Designing a minibinder against a bacterial restriction endonuclease subunit S

This site asks a binder to solve two chemical problems at once. An exposed strand offers backbone groups that need hydrogen-bond partners, while the helices beside it present aliphatic and aromatic side chains that need cover from water, with charged residues around the rim. The target is a bacterial restriction endonuclease subunit S, possibly just one domain of it, and the binder has 77 residues. All structures and outcomes here are computed, and none has been measured.

Target sequence: MKFELKEVKLQEIANVIDSLHQTPNYSSEGYPMVRVTDIKGGFIKLDNALRVEEKVYKIFTKKYKPQKGDILMTRVGSYGNVALVNTEEDFCLGQNTVVINPKKVDSDFLFYYLQTPIIKKSN

Starting binder: SIRLKVSKGGAMSFANPFKERLAYAKKLVEEARRLGLRSADDILEYVRKELAKNPKYGDVPEVMWEVLAVALRHYMQ

In silico complex, binder last:
């Protein structure tokens, strides 16, 4: 079996949506907000994430609401760290994060691919 | 922007068998452990060699192997 390869941009095989560039007020209760420090490879863990009130959650998910099968990625600090969304739990994204919503490509495959050293990044 | 190399036959030739291929590769990890291999590098070398012998999963281009290796290291943690 032979594979012929072609180079594609991530945007051709996934919707790539940046988070809002805002720092909200956090609360003791409400919806998890995933920040750069929560994205460490593996499956996203929401238990210890900071939380925001529902009104903030609605603002931060107005453009896009992260869903199961999505990949979260950092843009600052530990740039290029990823986590897989394998939960139906509702949450939103803090600043300097990106959600990657795969289109007709296996999300697990893309998740691990993004962690390989063969990935080339450009401005 | 991020650039990726994918199959010209569509993402399906990499994506559709990936779950099954990974599951088989995990079995090979456990086989390597039963044979006494301990380091991730030694186990991955065994898995790659044995995977190549499989008529269904053995035709693994370098890009697919790189992806599988990341997944297997994650599994072994």

The starting binder pairs its N-terminal strand with the target's strand around K6 and V8, and lays its first and third helices over target F109, Y112 and Y113. Each mutant carries one mutation in the binder and is compared with the reference, meaning the best design so far, initially the starting sequence.

E66R reverses the charge of a third-helix glutamate that rests against target I118. Predicted binding is weaker, and E66 stays. The arginine still reaches I118, though binder I2 loses target I119 and binder D59 loses target M1. A positive charge may be unwelcome near the target segment carrying K120 and K121, but the contacts show no direct repulsion.

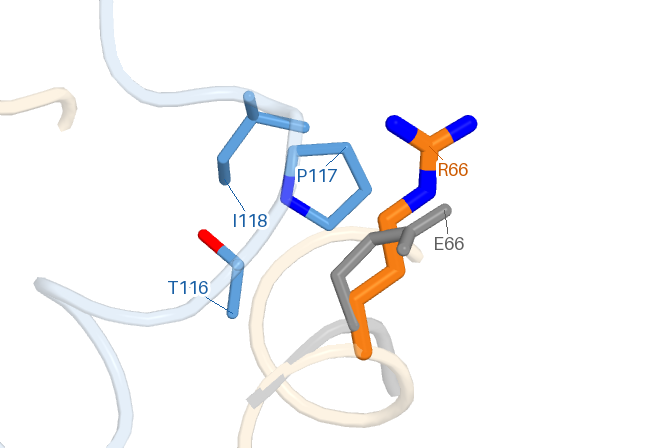
E66R beside target T116, P117 and I118, with the old side chain in gray, the new one in orange and the target's residues in blue. Only one of the repeated predictions is pictured each time, with dashes for its possible hydrogen bonds; only those that persist from model to model count as bonds in the text.

K8M replaces a loop lysine that lies against target E4 and shares a backbone hydrogen bond with it. The mutation is predicted to be neutral and is not kept. Methionine gives up E4 and leans on target K6 instead, which suggests that the E4 contact is replaceable in this design.

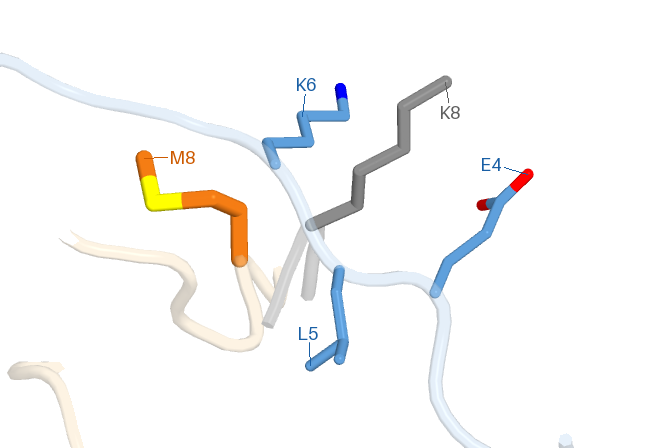
K8M with target E4, L5 and K6.

I2A shortens an isoleucine that sits among target L10, M73, L114 and I119, with its backbone hydrogen-bonded to L10. This mutant is expected to be a weaker binder, so the isoleucine remains. Alanine preserves the hydrogen bond but touches only L10. A methyl group probably leaves too much of this hydrophobic pocket empty, and backbone pairing does not appear to compensate.

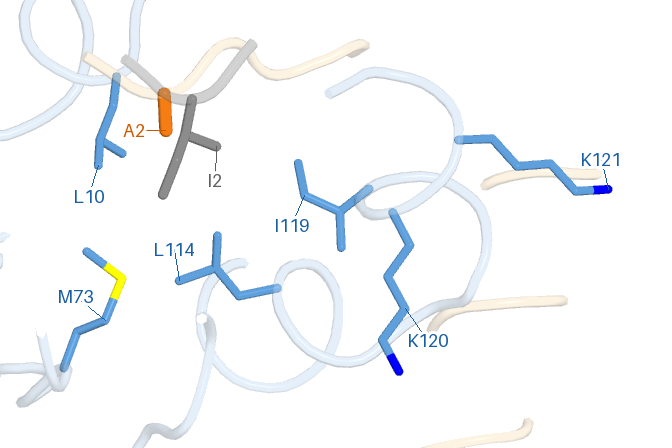
I2A with target L10, M73, L114 and I119 among the surrounding residues.

E66Q turns the glutamate on target I118 into an uncharged amide of similar size. Predicted binding is about the same, and the reference is unchanged. Glutamine touches target T116 as well as I118. The contacts lost elsewhere are the same as with E66R, so those losses cannot explain the arginine result. A negative charge seems unnecessary here, and arginine's trouble is more likely its positive charge or its length.

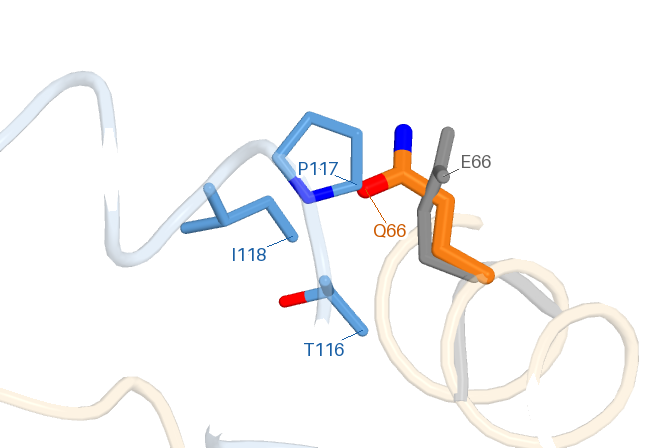
E66Q with target T116, P117 and I118.

S1N changes the binder's first residue, whose backbone hydrogen-bonds to target S122. The mutant is a better predicted binder and becomes the reference, so N1 is carried forward. The asparagine itself explains little, since it loses S122 and only grazes target Q11.

The gains are in the binder's first helix, where M12 forms a backbone hydrogen bond with target K104 and contacts target D106, and P17 meets target F3. Meanwhile binder F18 leaves target D108, and binder M64 leaves target F109. The benefit may come from a small resettling of the interface, though the contacts do not show how the terminus causes it.

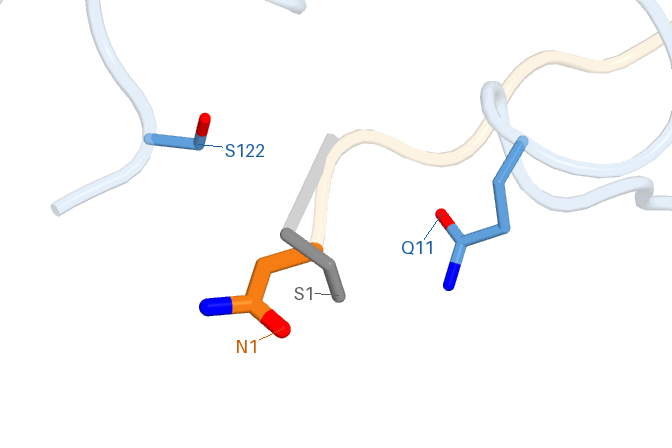
S1N with target Q11 and S122.

M64L puts a branched side chain in place of a third-helix methionine, which in the new reference lies on target F3. By the model, the mutant is about as likely to bind, and M64 is retained. Leucine covers F3 too, although a few contacts elsewhere drop out. Either hydrophobic side chain seems adequate against this ring.

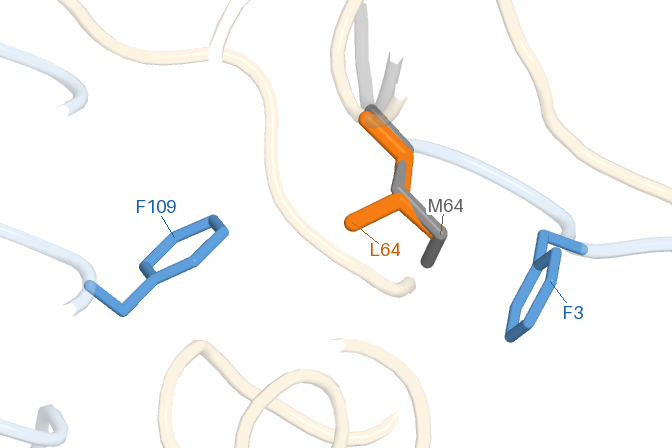
M64L with target F3 and F109.

F14Y adds a hydroxyl to a first-helix phenylalanine nestled among target F3, L5 and F109. Predicted binding is much weaker, and the mutation is discarded. Tyrosine keeps both aromatic neighbors but loses L5, while binder M12 and K19 let go of target D106. A hydroxyl needs both room and a hydrogen-bond partner, and this nonpolar cluster probably offers neither.

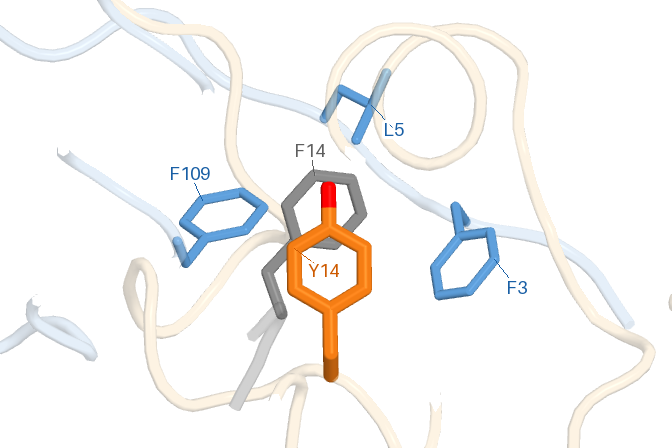
F14Y with target F3, L5 and F109.

A15P alters the next residue in that helix, an alanine touching target D106 and F109. The mutant is far less likely to bind, by the model, so A15 stays. Proline makes no lasting contact with the target. Binder A11 also loses target I13 and V105, and the backbone bond from binder M12 to target K104 disappears. Proline lacks the amide hydrogen used in helical bonding and restricts the backbone, so it plausibly distorts the stretch that presents these residues.

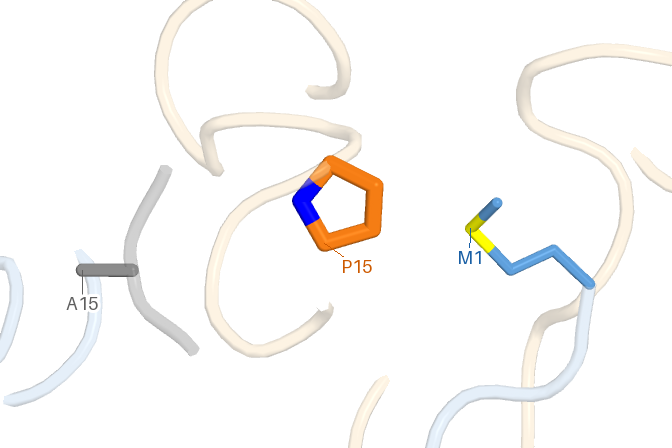
A15P with target M1, the old binder being laid onto the new pose.

L4G removes the side chain of a strand leucine that contacts target L10, I13 and Y113 and pairs through its backbone with target V8. The change is predicted to be strongly deleterious and is not adopted. Glycine merely brushes target V8, K9 and L10, the binder shifts its pose, and binder I2 loses its hold on target L10 and L114. Removing hydrophobic bulk while making the backbone more flexible probably loosens the whole N-terminal segment.

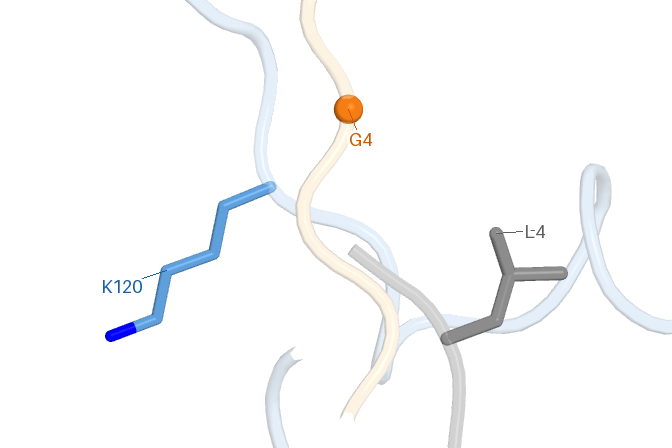
L4G with target K120, the old binder being laid onto the new pose.

V67A trims a third-helix valine that faces target F109, Y112 and Y113. The result is a much poorer predicted binder, and the reference keeps its valine. Alanine still touches the same residues, so the identity of its neighbors does not explain the drop. It probably fills the space between the rings less well. Farther away, the salt bridge that binder K8 makes with target E4 in the reference is lost.

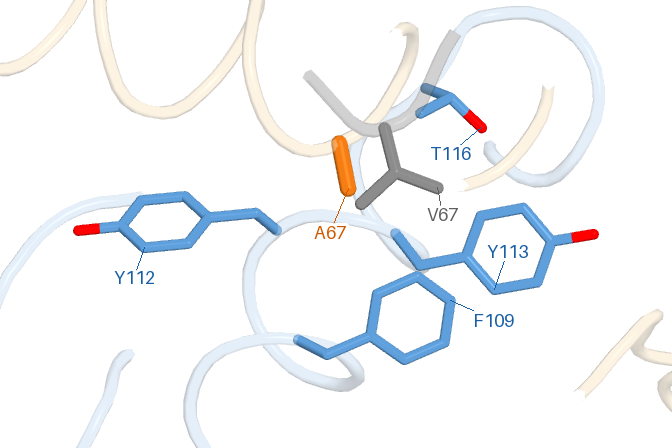
V67A with target F109, Y112, Y113 and T116.

V67I lengthens that valine by one carbon, against the same target F109, Y112 and Y113. Predicted binding is essentially unchanged, and V67 remains. Isoleucine holds these contacts and extends to target T116. Taken with the alanine result, this suggests that valine already supplies the bulk required, with room for a little more.

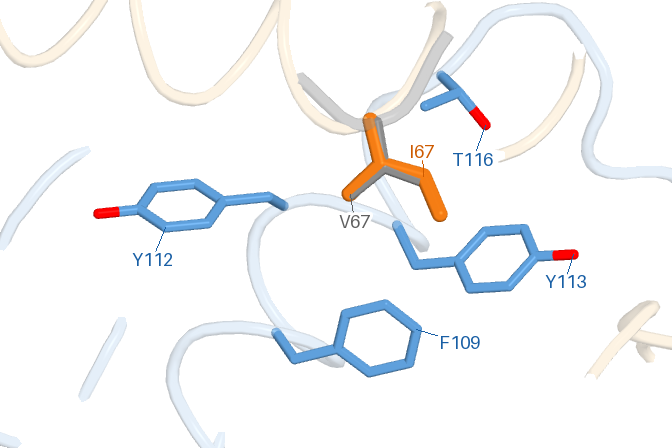
V67I with target F109, Y112, Y113 and T116.

I2V takes one carbon from the isoleucine lodged among target L10, M73, L114 and I119. This is expected to be a much weaker binder and is set aside. Like alanine, valine keeps the backbone bond and side-chain contact with L10 but misses the rest of the pocket, so isoleucine's reach appears to matter. The contacts do not explain why the smaller cut costs more, and the two mutants were compared with different references.

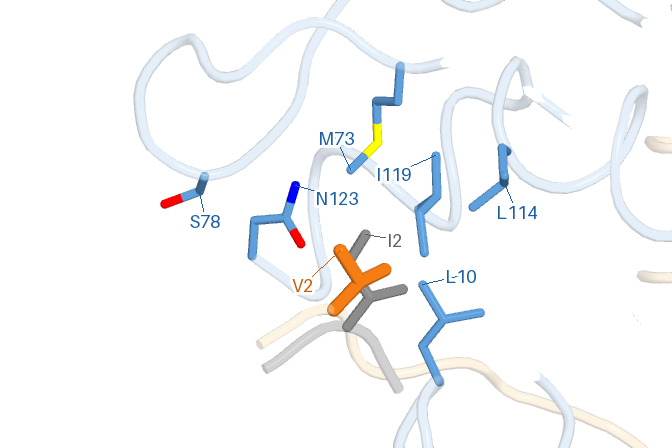
I2V with target L10, M73, L114 and I119 among the surrounding residues.

L4Y places a phenol ring where the strand leucine meets target L10, I13 and Y113. By the model, this mutant is much less likely to bind, and L4 stays. Tyrosine maintains the backbone bond to target V8 and contacts target V8, I13, L110 and Y113, but loses L10. Binder I2 also loses target L114, and binder M12 its bond to target K104. Either the ring's bulk or its hydroxyl could be at odds with this largely nonpolar pocket.

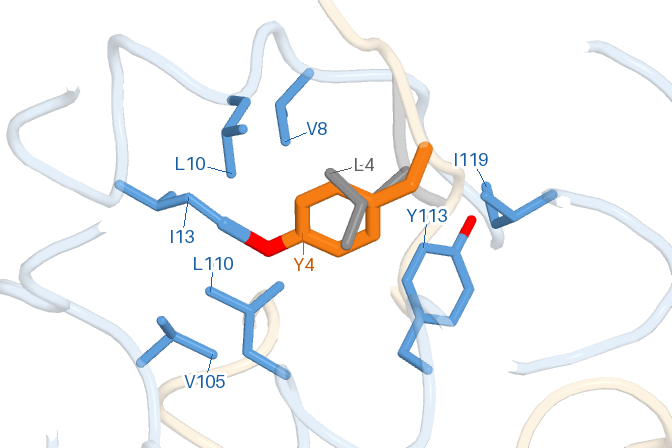
L4Y with target V8, L10, I13, L110 and Y113 among the surrounding residues.

F18Y adds a hydroxyl to the first-helix phenylalanine lying on target F109 and Y112. The model finds the mutation neutral, and it is not carried forward. Tyrosine stays on F109 but leaves Y112, and binder H74 loses a hydrogen bond to target Q115. The same substitution was costly at binder position 14, so position 18 may give a hydroxyl easier access to water.

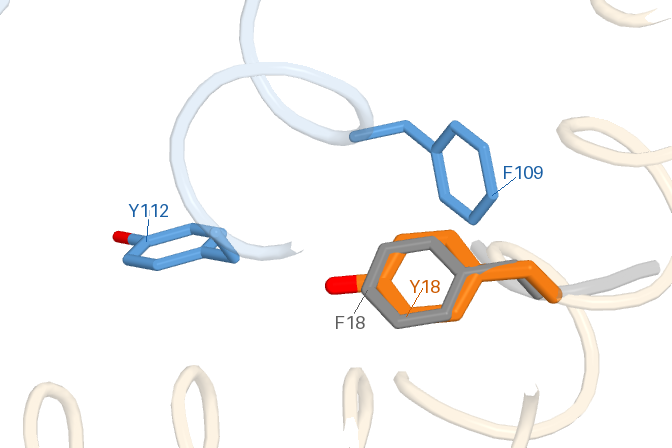
F18Y with target F109 and Y112.

S7A removes the hydroxyl from a strand serine that only skims target E4, L5 and K6. The mutant is neither a better nor a poorer predicted binder, leaving S7 in place. Alanine skims the same residues, so the hydroxyl probably contributes little to the interface.

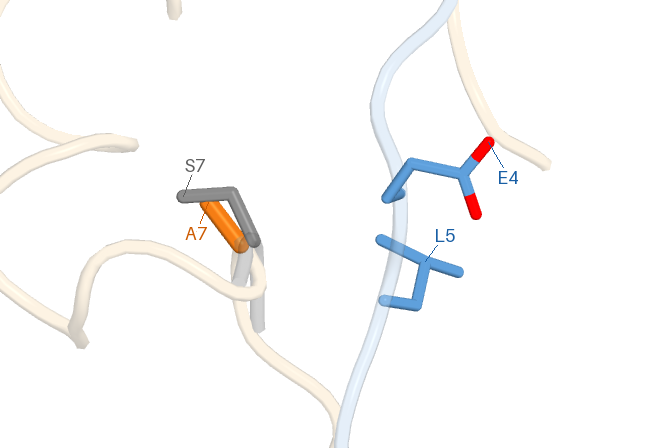
S7A with target E4 and L5.

H74Y exchanges a histidine late in the third helix, which rests on target Y112 and hydrogen-bonds to target Q115. Predicted binding is stronger, and this mutant becomes the reference, with Y74 joining N1. Tyrosine preserves both interactions, adds packing against target G42, F111 and Q115, and hydrogen-bonds to the backbone of G42. The longer ring likely helps by covering more surface while giving its hydroxyl a partner, something the tyrosines at binder positions 4 and 14 did not find on the target.

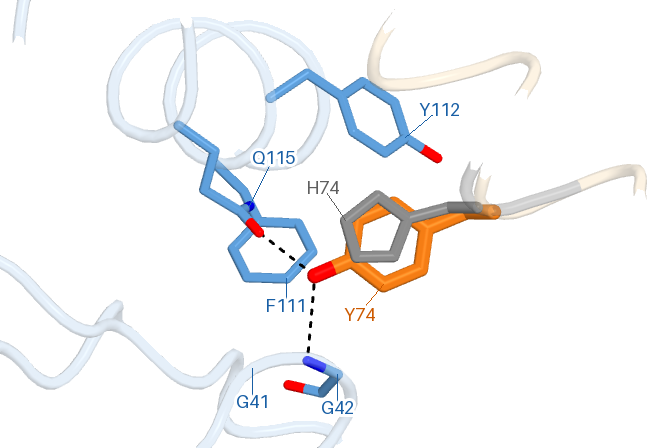
H74Y with target G41, G42, F111, Y112 and Q115.

L4F substitutes phenylalanine for the leucine against target L10, I13 and Y113. The mutation is predicted to be neutral, so leucine is retained. The ring preserves those contacts and the backbone bond to target V8, and also reaches target L110, L114 and I119, showing that a wider footprint need not improve the prediction. Since the pocket accepts a ring, the hydroxyl is the likelier problem with L4Y, although the reference has changed in between.

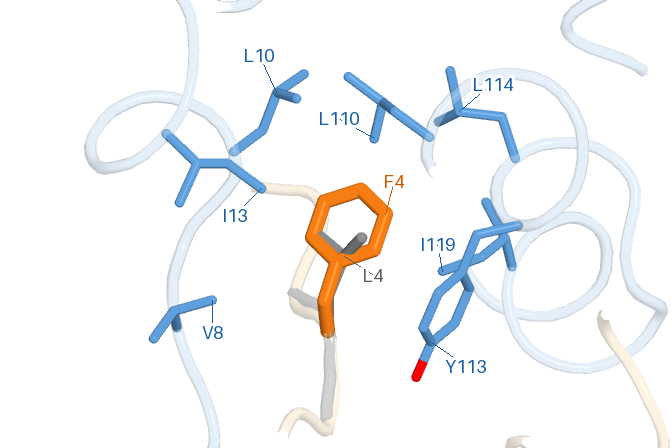
L4F with target V8, L10, I13, L110, Y113, L114 and I119.

The best design overall is the starting binder with S1N and H74Y. It is expected to be a much stronger binder than the start, and the model is confident in its interface.

Final binder: NIRLKVSKGGAMSFANPFKERLAYAKKLVEEARRLGLRSADDILEYVRKELAKNPKYGDVPEVMWEVLAVALRYYMQ

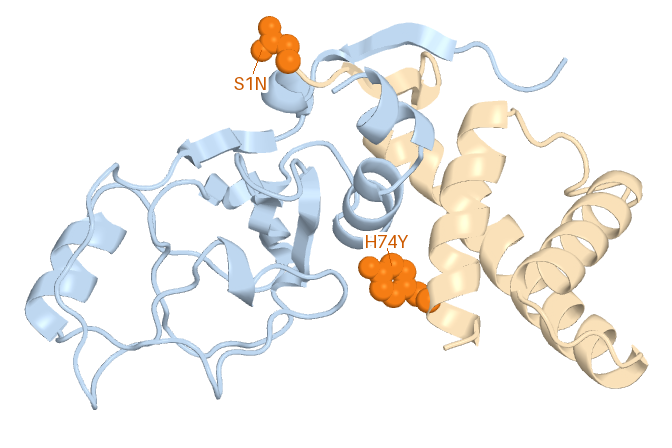
The whole final complex, with the target in pale blue, the binder in pale orange and the side chains that differ from the start as orange spheres.

For this target, the predictions favor an N-terminal segment paired with the backbone of target K6, V8 and L10 and anchored by well-fitted hydrophobic side chains. Binder position 2 does best with isoleucine reaching target M73, L114 and I119, and position 4 with leucine or phenylalanine against target L10, I13 and Y113. On the binder's helices, they favor phenylalanine at 14 among target F3, L5 and F109, alanine over proline at 15, and valine or isoleucine at 67 against the target's aromatic patch. Tyrosine is preferred at 74, where it can hydrogen-bond to target G42 and Q115. Asparagine is favored over serine at 1, for reasons that remain unclear.

Binder positions 7, 8, 18 and 64 tolerate the substitutions tried, and 66 accepts glutamate or glutamine. The predictions argue against shrinking the side chains at 2, 4 or 67, putting proline at 15 or arginine at 66, and pushing a tyrosine hydroxyl into the nonpolar pockets around 4 and 14.